Interviewer: Which surface of the target does this minibinder cover?

Designer: A patch of helices and neighbouring loops on a putative pre-16S rRNA nuclease from an Omnitrophica bacterium, with hydrophobic side chains flanked by charged ones. The complexes are predicted, and every effect on binding is computed from them rather than measured.

Interviewer: The target sequence is: MSAKSGRILALDVGTKRVGVAFSDPLGLSAQPGPTLARRPSAPFYERLASLIAEKEIETVVVGLPIGQEGQRSGISHEAVQALLLECRKRFPEVEWTTCDERYTSIEASEILLAAPKKRRAEKGLRDQIAAQLILERYLHERPPSKEQP

The 73-residue starting binder is: NKELIRMAEDLIKNKKDNVKRMEKEVKRMFKEGKSAEEIDAAHKLEMDAFLAKVMYERALPRALRYIAALKAQ

Folding the sequences together gives this model.
């Protein structure tokens, strides 16, 4: 029986890149993680396995694209579901769940407008922030741990 | 729960201080003529510090409201 206070990892899955975020040790906020290449698949799953082991991840939240008027998701709902199926097979001890990712792209752009200017245009940064926003949404919808320090 | 509130506020303060420290470090590296690679690495750290701070700031009101609700039980 695994501990309930394990870290949470979130993924923003795109066709080319996957943004990653981690919960802080208190389960309070989303910390920035790397951006991973989606292809080739074998290295992607190896990096994901390493992150899961290193951070002792017990739950992974995957952003679920819901068709958005006037925006491209970049990846289909079916492709995300296929990824989830493979992840559950490879990491059976990890809880795999989803979170609505609508409007995270717009909100990520707003955060970037306030960010240090030098790196605003770097590829993968929006994916990283989107993963943080997915994780934030997940944390917002669940109560903090009831365990006392 | 007062300890948890204090810990959350301390974490946010530490993140704000870290952003300021990274900003100063980048400026210092320019003044000292450090290599482009060193300055680029510092900019990456500055961005990560900023993003961590933003997310802690966004989380603080929710955490405080939730702890207060638990105390009212």

What happens with M47E+R58V?

Designer: Binder Met47 lies against target Ala115, Pro116, Arg119 and Leu125, while binder Arg58 forms salt bridges with target Glu107 and Glu136. The predicted effect is strongly negative, with no reliable placement of the binder. Burying a charge or losing the bridges could each be responsible.

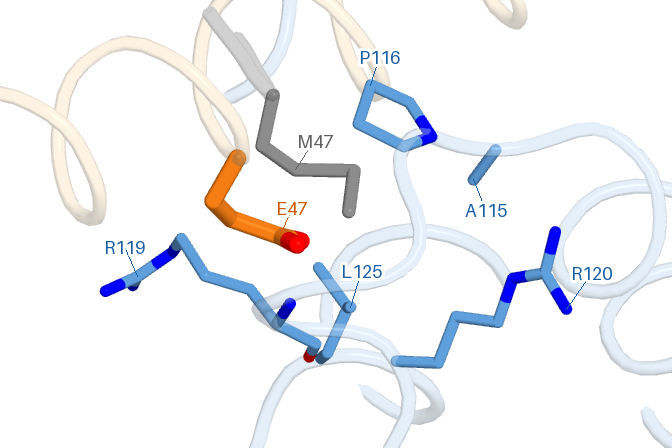
M47E overlaid on the earlier pose near target Ala115, Pro116 and Leu125, with the old side chain gray, the new one orange and target residues blue. Dashes in these pictures mark polar contacts in a single prediction; a bond that most other predictions lack is treated as absent in the text.

Interviewer: And Y66W?

Designer: Binder Tyr66 grazes target Pro144 and Lys146. The prediction is essentially unchanged. Tryptophan rests on Pro144, apparently adding little, so the starting design remains the current lead.

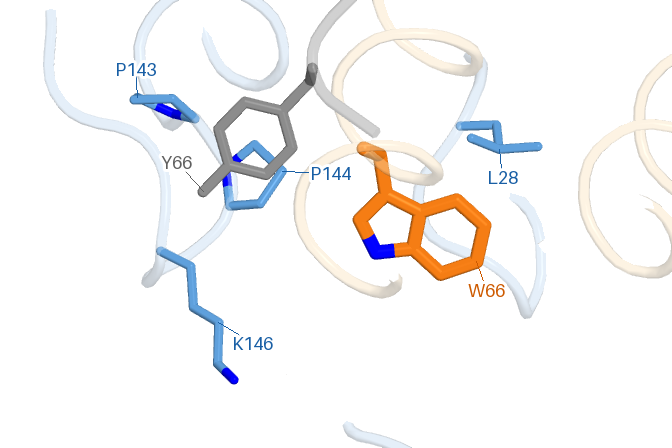
Y66W beside target Pro144 and Lys146.

Interviewer: What about N1Y+F50Y?

Designer: Binder Asn1 has no stable contact, and Phe50 covers target Ala114, Ala115 and Pro116. The pair is predicted to bind more weakly. Tyr50 hydrogen-bonds to the Ala114 backbone, but binder His43 and Glu46 lose contacts. Its hydroxyl may disturb the fit, though Tyr1, still unengaged, cannot be excluded.

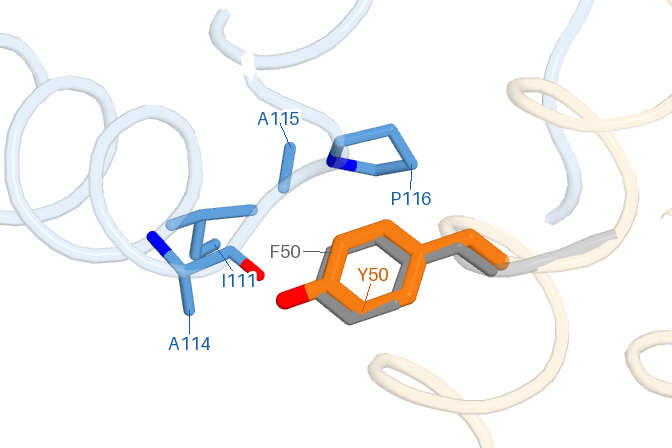
F50Y beside target Ala114, Ala115 and Pro116.

Interviewer: How does D48P+Y66L fare?

Designer: Binder Asp48 touches target Pro32, and Tyr66 has only its glancing contacts. This variant comes out behind in the prediction. The binder shifts, with Leu66 meeting target Leu28 and Pro48 skimming target Arg119. Proline may distort the helix, but its effect isn't isolated.

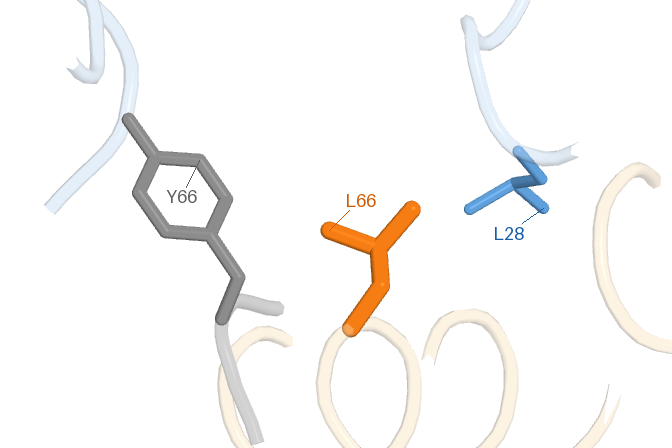
Y66L near target Leu28, with the old binder overlaid on the new pose.

Interviewer: What does F50H do?

Designer: It replaces the binder ring covering target Ala114 through Pro116. The modelled interaction gets much stronger, making this the current lead. Histidine keeps that packing and hydrogen-bonds to the backbone of target Ile111, while binder Leu11, Lys15 and Leu51 gain contacts. The benefit may come from that wider adjustment.

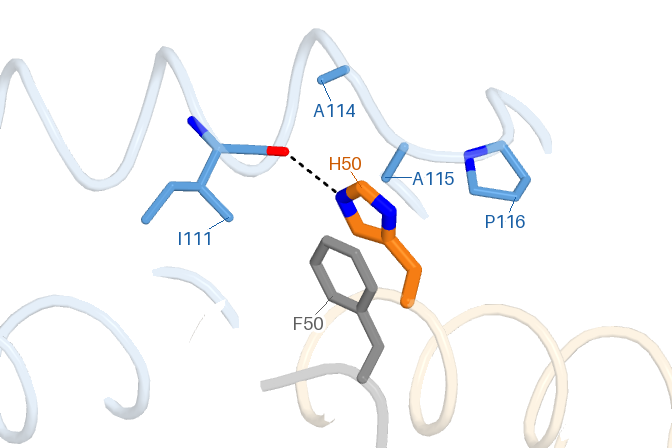
F50H with target Ile111, Ala114, Ala115 and Pro116.

Interviewer: And H43D+A59M?

Designer: Binder His43 leans on target Lys118 and Arg119, and binder Ala59 on target Ser29. The predicted effect is positive, and both mutations carry forward. Asp43 forms salt bridges with target Lys117 and Arg119, while Met59 stays on Ser29. An acid plausibly suits this basic loop, though either mutation could contribute.

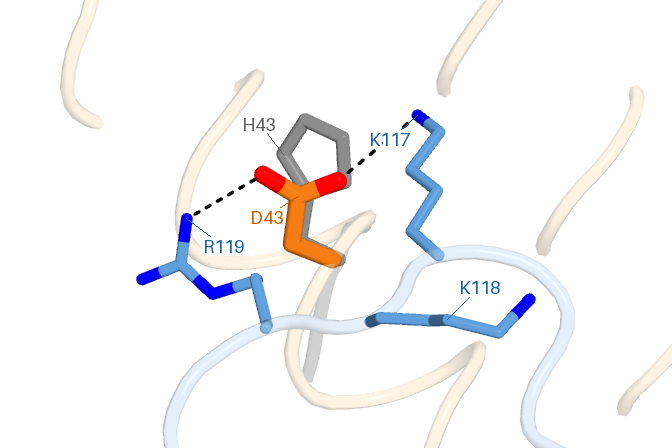
H43D beside target Lys117, Lys118 and Arg119.

Interviewer: What about M55F?

Designer: In the current lead, binder Met55 touches target Gln132. The mutant is predicted to bind more tightly and is kept. Phenylalanine reaches target Ile129, Gln132, Leu133 and Glu136, suggesting that a broad ring covers this helix face better.

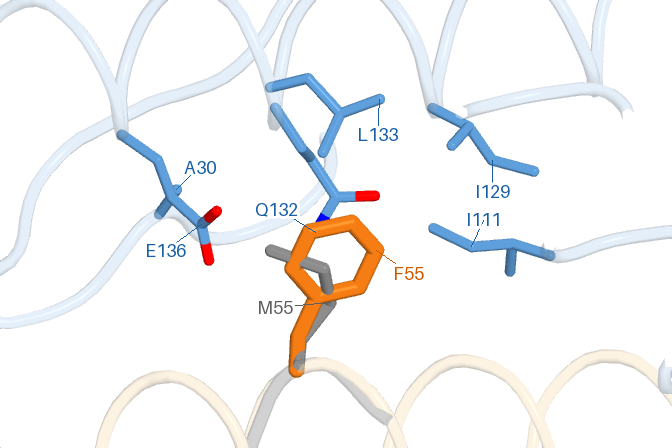
M55F against target Ile129, Gln132, Leu133 and Glu136.

Interviewer: How does the round with L4I go?

Designer: Binder Leu4 only brushes target Leu26, Lys146 and Glu147. The predicted effect is neutral, so leucine stays. Isoleucine still brushes Leu26, and the position is probably too peripheral to matter much.

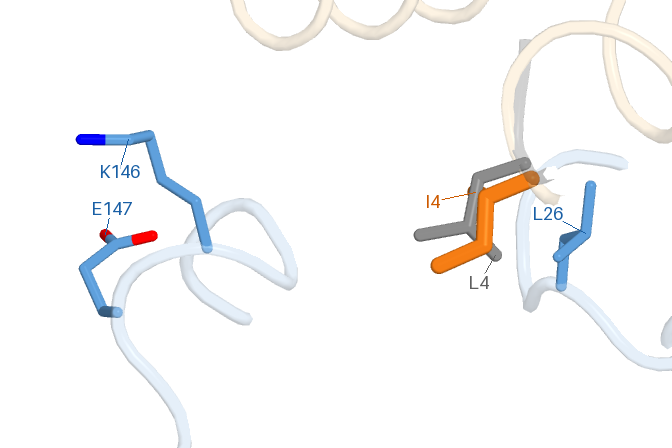
L4I near target Leu26, Lys146 and Glu147.

Interviewer: And L11N+F55V?

Designer: Binder Leu11 sits against target Asp24 and Leu28, while Phe55 spans the target helix around Leu133. The pair falls far behind in the prediction, leaving no dependable pose. Both mutations remove hydrophobic surface, which could undermine separate parts of the interface.

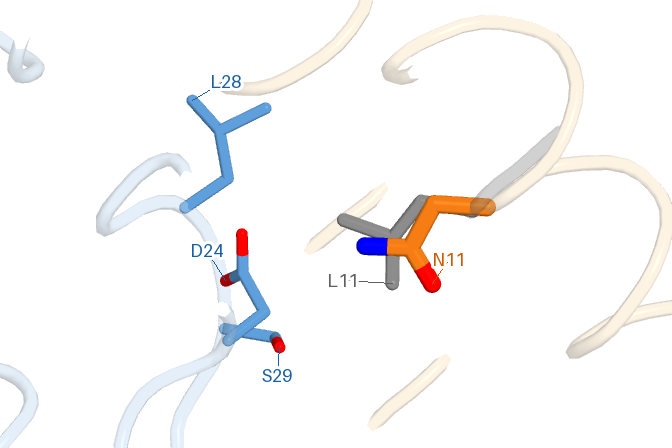
L11N overlaid on the earlier pose near target Asp24, Leu28 and Ser29.

Interviewer: What comes of L4V+M59W?

Designer: Binder Leu4 skims the edge at target Leu26, and binder Met59 touches target Ser29. Predicted binding holds steady, and neither mutation is kept. Valine still skims Leu26 and tryptophan reaches only Ser29, so its bulk seems to buy nothing.

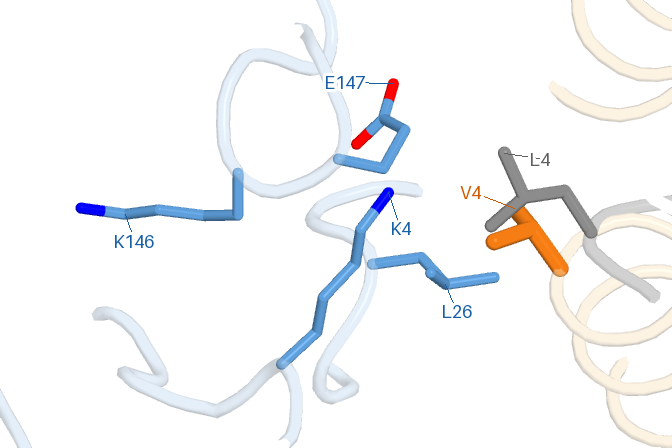
L4V near target Leu26, Lys146 and Glu147.

Interviewer: What about F55L?

Designer: Binder Phe55 contacts target Ile129, Gln132, Leu133 and Glu136. The modelled interaction gets weaker. Leucine loses Ile129 and Leu133, and the binder shifts. Being hydrophobic is apparently insufficient here without a ring's reach.

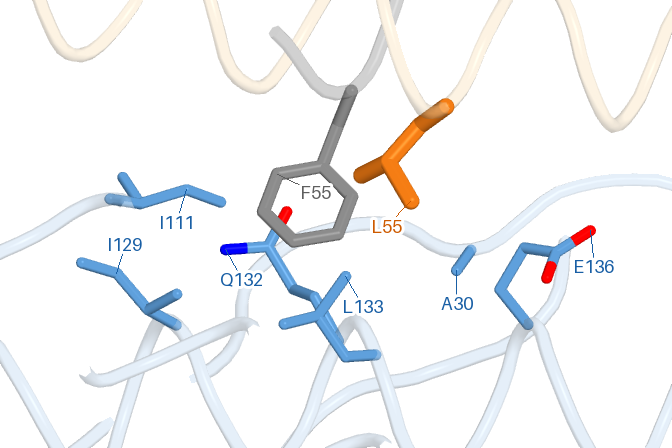
F55L with target Ile129, Gln132, Leu133 and Glu136.

Interviewer: And the reversal, H50F?

Designer: Binder His50 hydrogen-bonds to target Ile111 and covers Ala114 through Pro116. The two designs come out about level in the prediction, and histidine stays. Phenylalanine keeps the packing without the hydrogen bond, so that bond looks dispensable here. New contacts from binder Asp40 to target Arg119 might compensate, but the contacts don't fully explain the contrast with histidine's earlier gain.

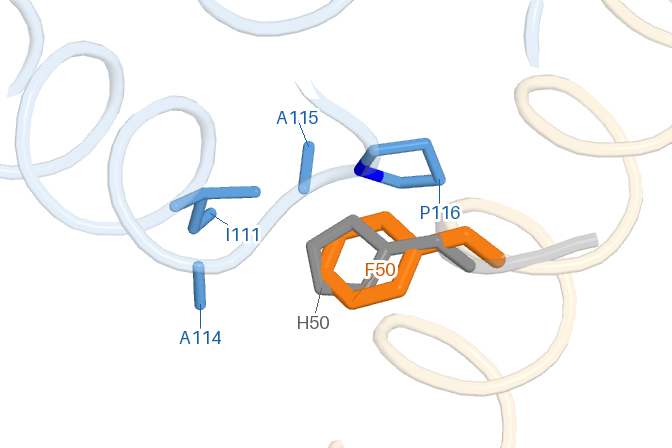
H50F with target Ile111, Ala114, Ala115 and Pro116.

Interviewer: How does R58K fare?

Designer: Binder Arg58 bridges to target Glu107 and Glu136. Expected binding hardly changes, and arginine stays. Lysine keeps the Glu107 bridge while binder Arg62 picks up Glu136, suggesting that either positive side chain serves.

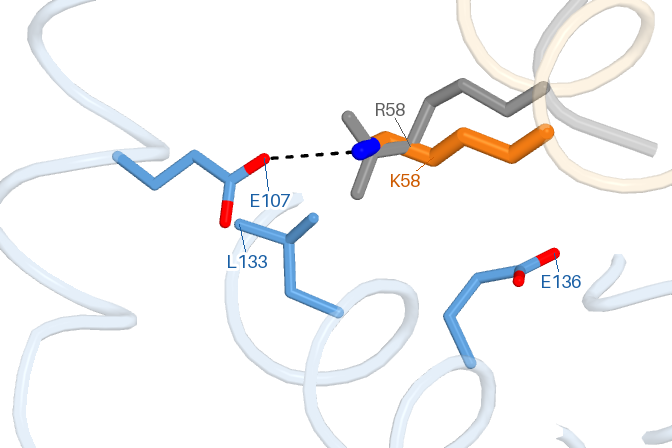
R58K near target Glu107 and Glu136.

Interviewer: What about K44R+L51P?

Designer: Binder Lys44 pairs with target Glu122, and binder Leu51 nestles against target Leu125 and Ile129. The predicted effect is strongly negative, and no trustworthy pose emerges. Proline disrupting the helix is the likelier cause, since arginine preserves the charge, but this round cannot separate them.

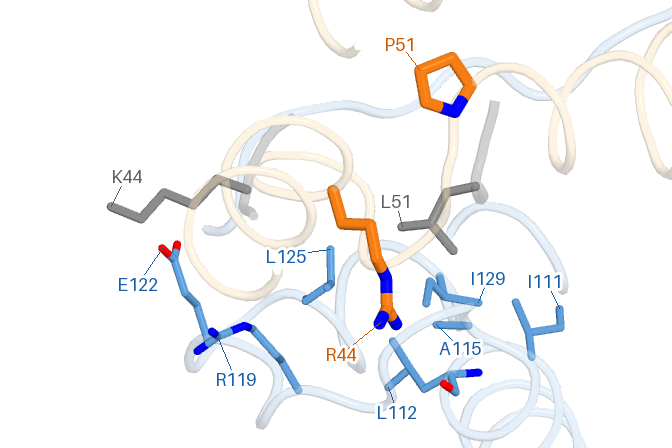
K44R+L51P overlaid on the earlier pose near target Glu122, Leu125 and Ile129.

Interviewer: And E46R?

Designer: Binder Glu46 forms a salt bridge with target Lys117. The mutant is predicted to bind far more weakly. Its placement is uncertain, but the reversal probably turns attraction to the basic loop into repulsion.

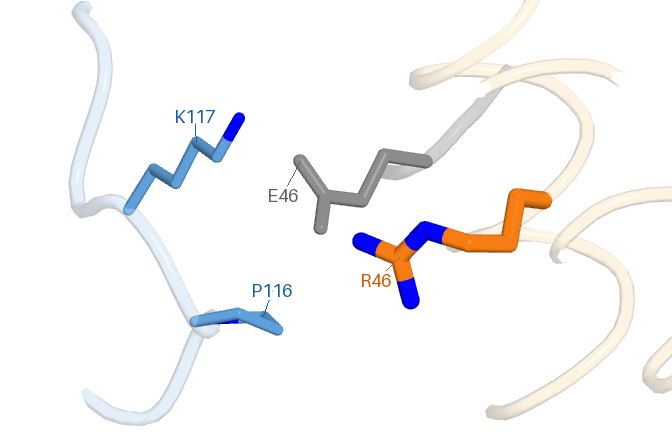
E46R overlaid on the earlier pose beside target Pro116 and Lys117.

Interviewer: What does F55W do?

Designer: Binder Phe55 lies along the target helix from Ile129 to Glu136. The modelled interaction is about as strong, so phenylalanine stays. Tryptophan hydrogen-bonds to target Gln132 and retains Leu133. Both rings reach that leucine, which may explain their advantage over the nonaromatic side chains.

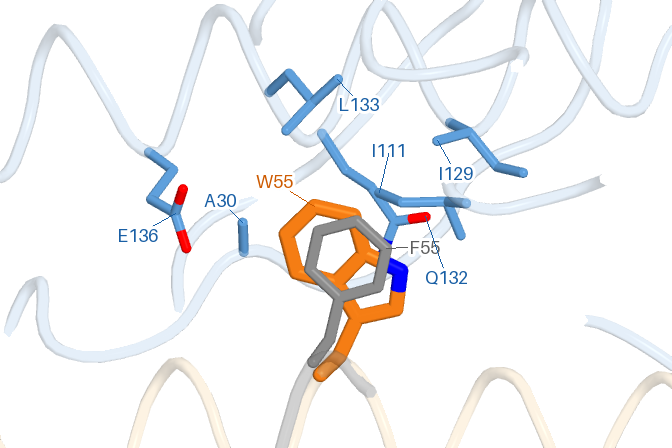
F55W beside target Gln132 and Leu133.

Interviewer: And L51Y?

Designer: Binder Leu51 rests on target Leu125 and Ile129. This mutant comes out far behind in the prediction. Tyrosine keeps both and adds target Ile111, but binder His50 loses its hydrogen bond and Met47 loses target Leu112. A larger, more polar side chain may fit poorly in this hydrophobic spot, despite touching more.

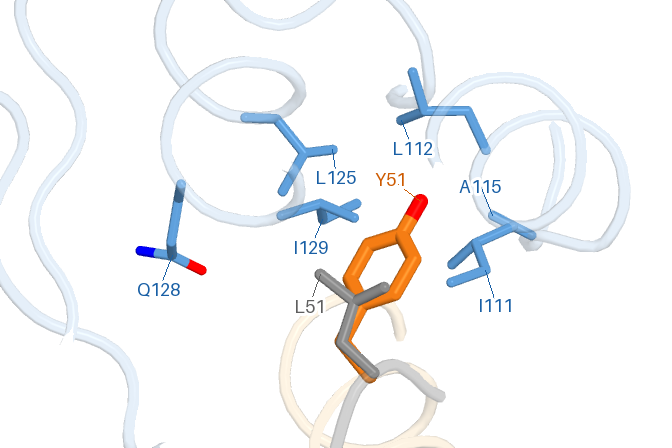
L51Y among target Ile111, Leu112, Leu125 and Ile129.

Interviewer: Which design is best overall?

Designer: The one carrying H43D+F50H+M55F+A59M. It has a confidently modelled interface and is predicted to bind much more tightly than the start.

Its sequence is: NKELIRMAEDLIKNKKDNVKRMEKEVKRMFKEGKSAEEIDAADKLEMDAHLAKVFYERMLPRALRYIAALKAQ

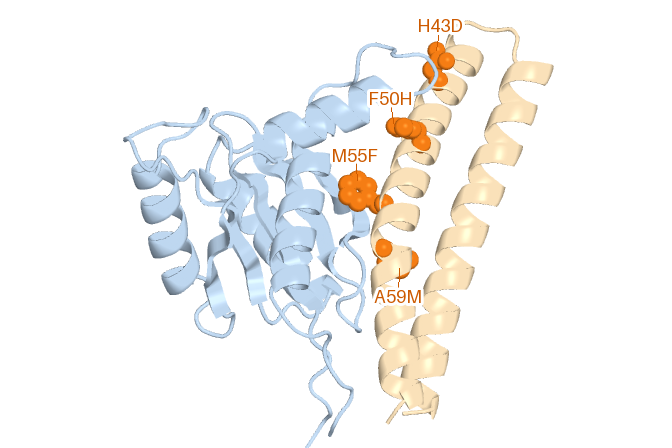
The whole final complex, with the target pale blue, the binder pale orange and side chains that differ from the start as orange spheres.

Interviewer: What does this target want from a binder?

Designer: The predictions favor a helix with a hydrophobic centre. Binder Met47 and Leu51 sit around target Leu125, and an aromatic ring at binder position 55 reaches target Leu133. Binder position 50 takes histidine, or phenylalanine in the later background, against target Ala114 through Pro116.

Around that centre, they favor complementary charges: acids at binder positions 46 and probably 43 facing target Lys117 and Arg119, and arginine or lysine at binder position 58 facing target Glu107. Binder Leu11 appears to add support at target Leu28, while binder positions 4 and 59 tolerate some variation.

They disfavor a positive charge at binder position 46, tyrosine at 51 and smaller aliphatic residues at 55. Paired mutations also argue, less directly, against prolines in the interface helix and polar replacements for binder Leu11 or Met47.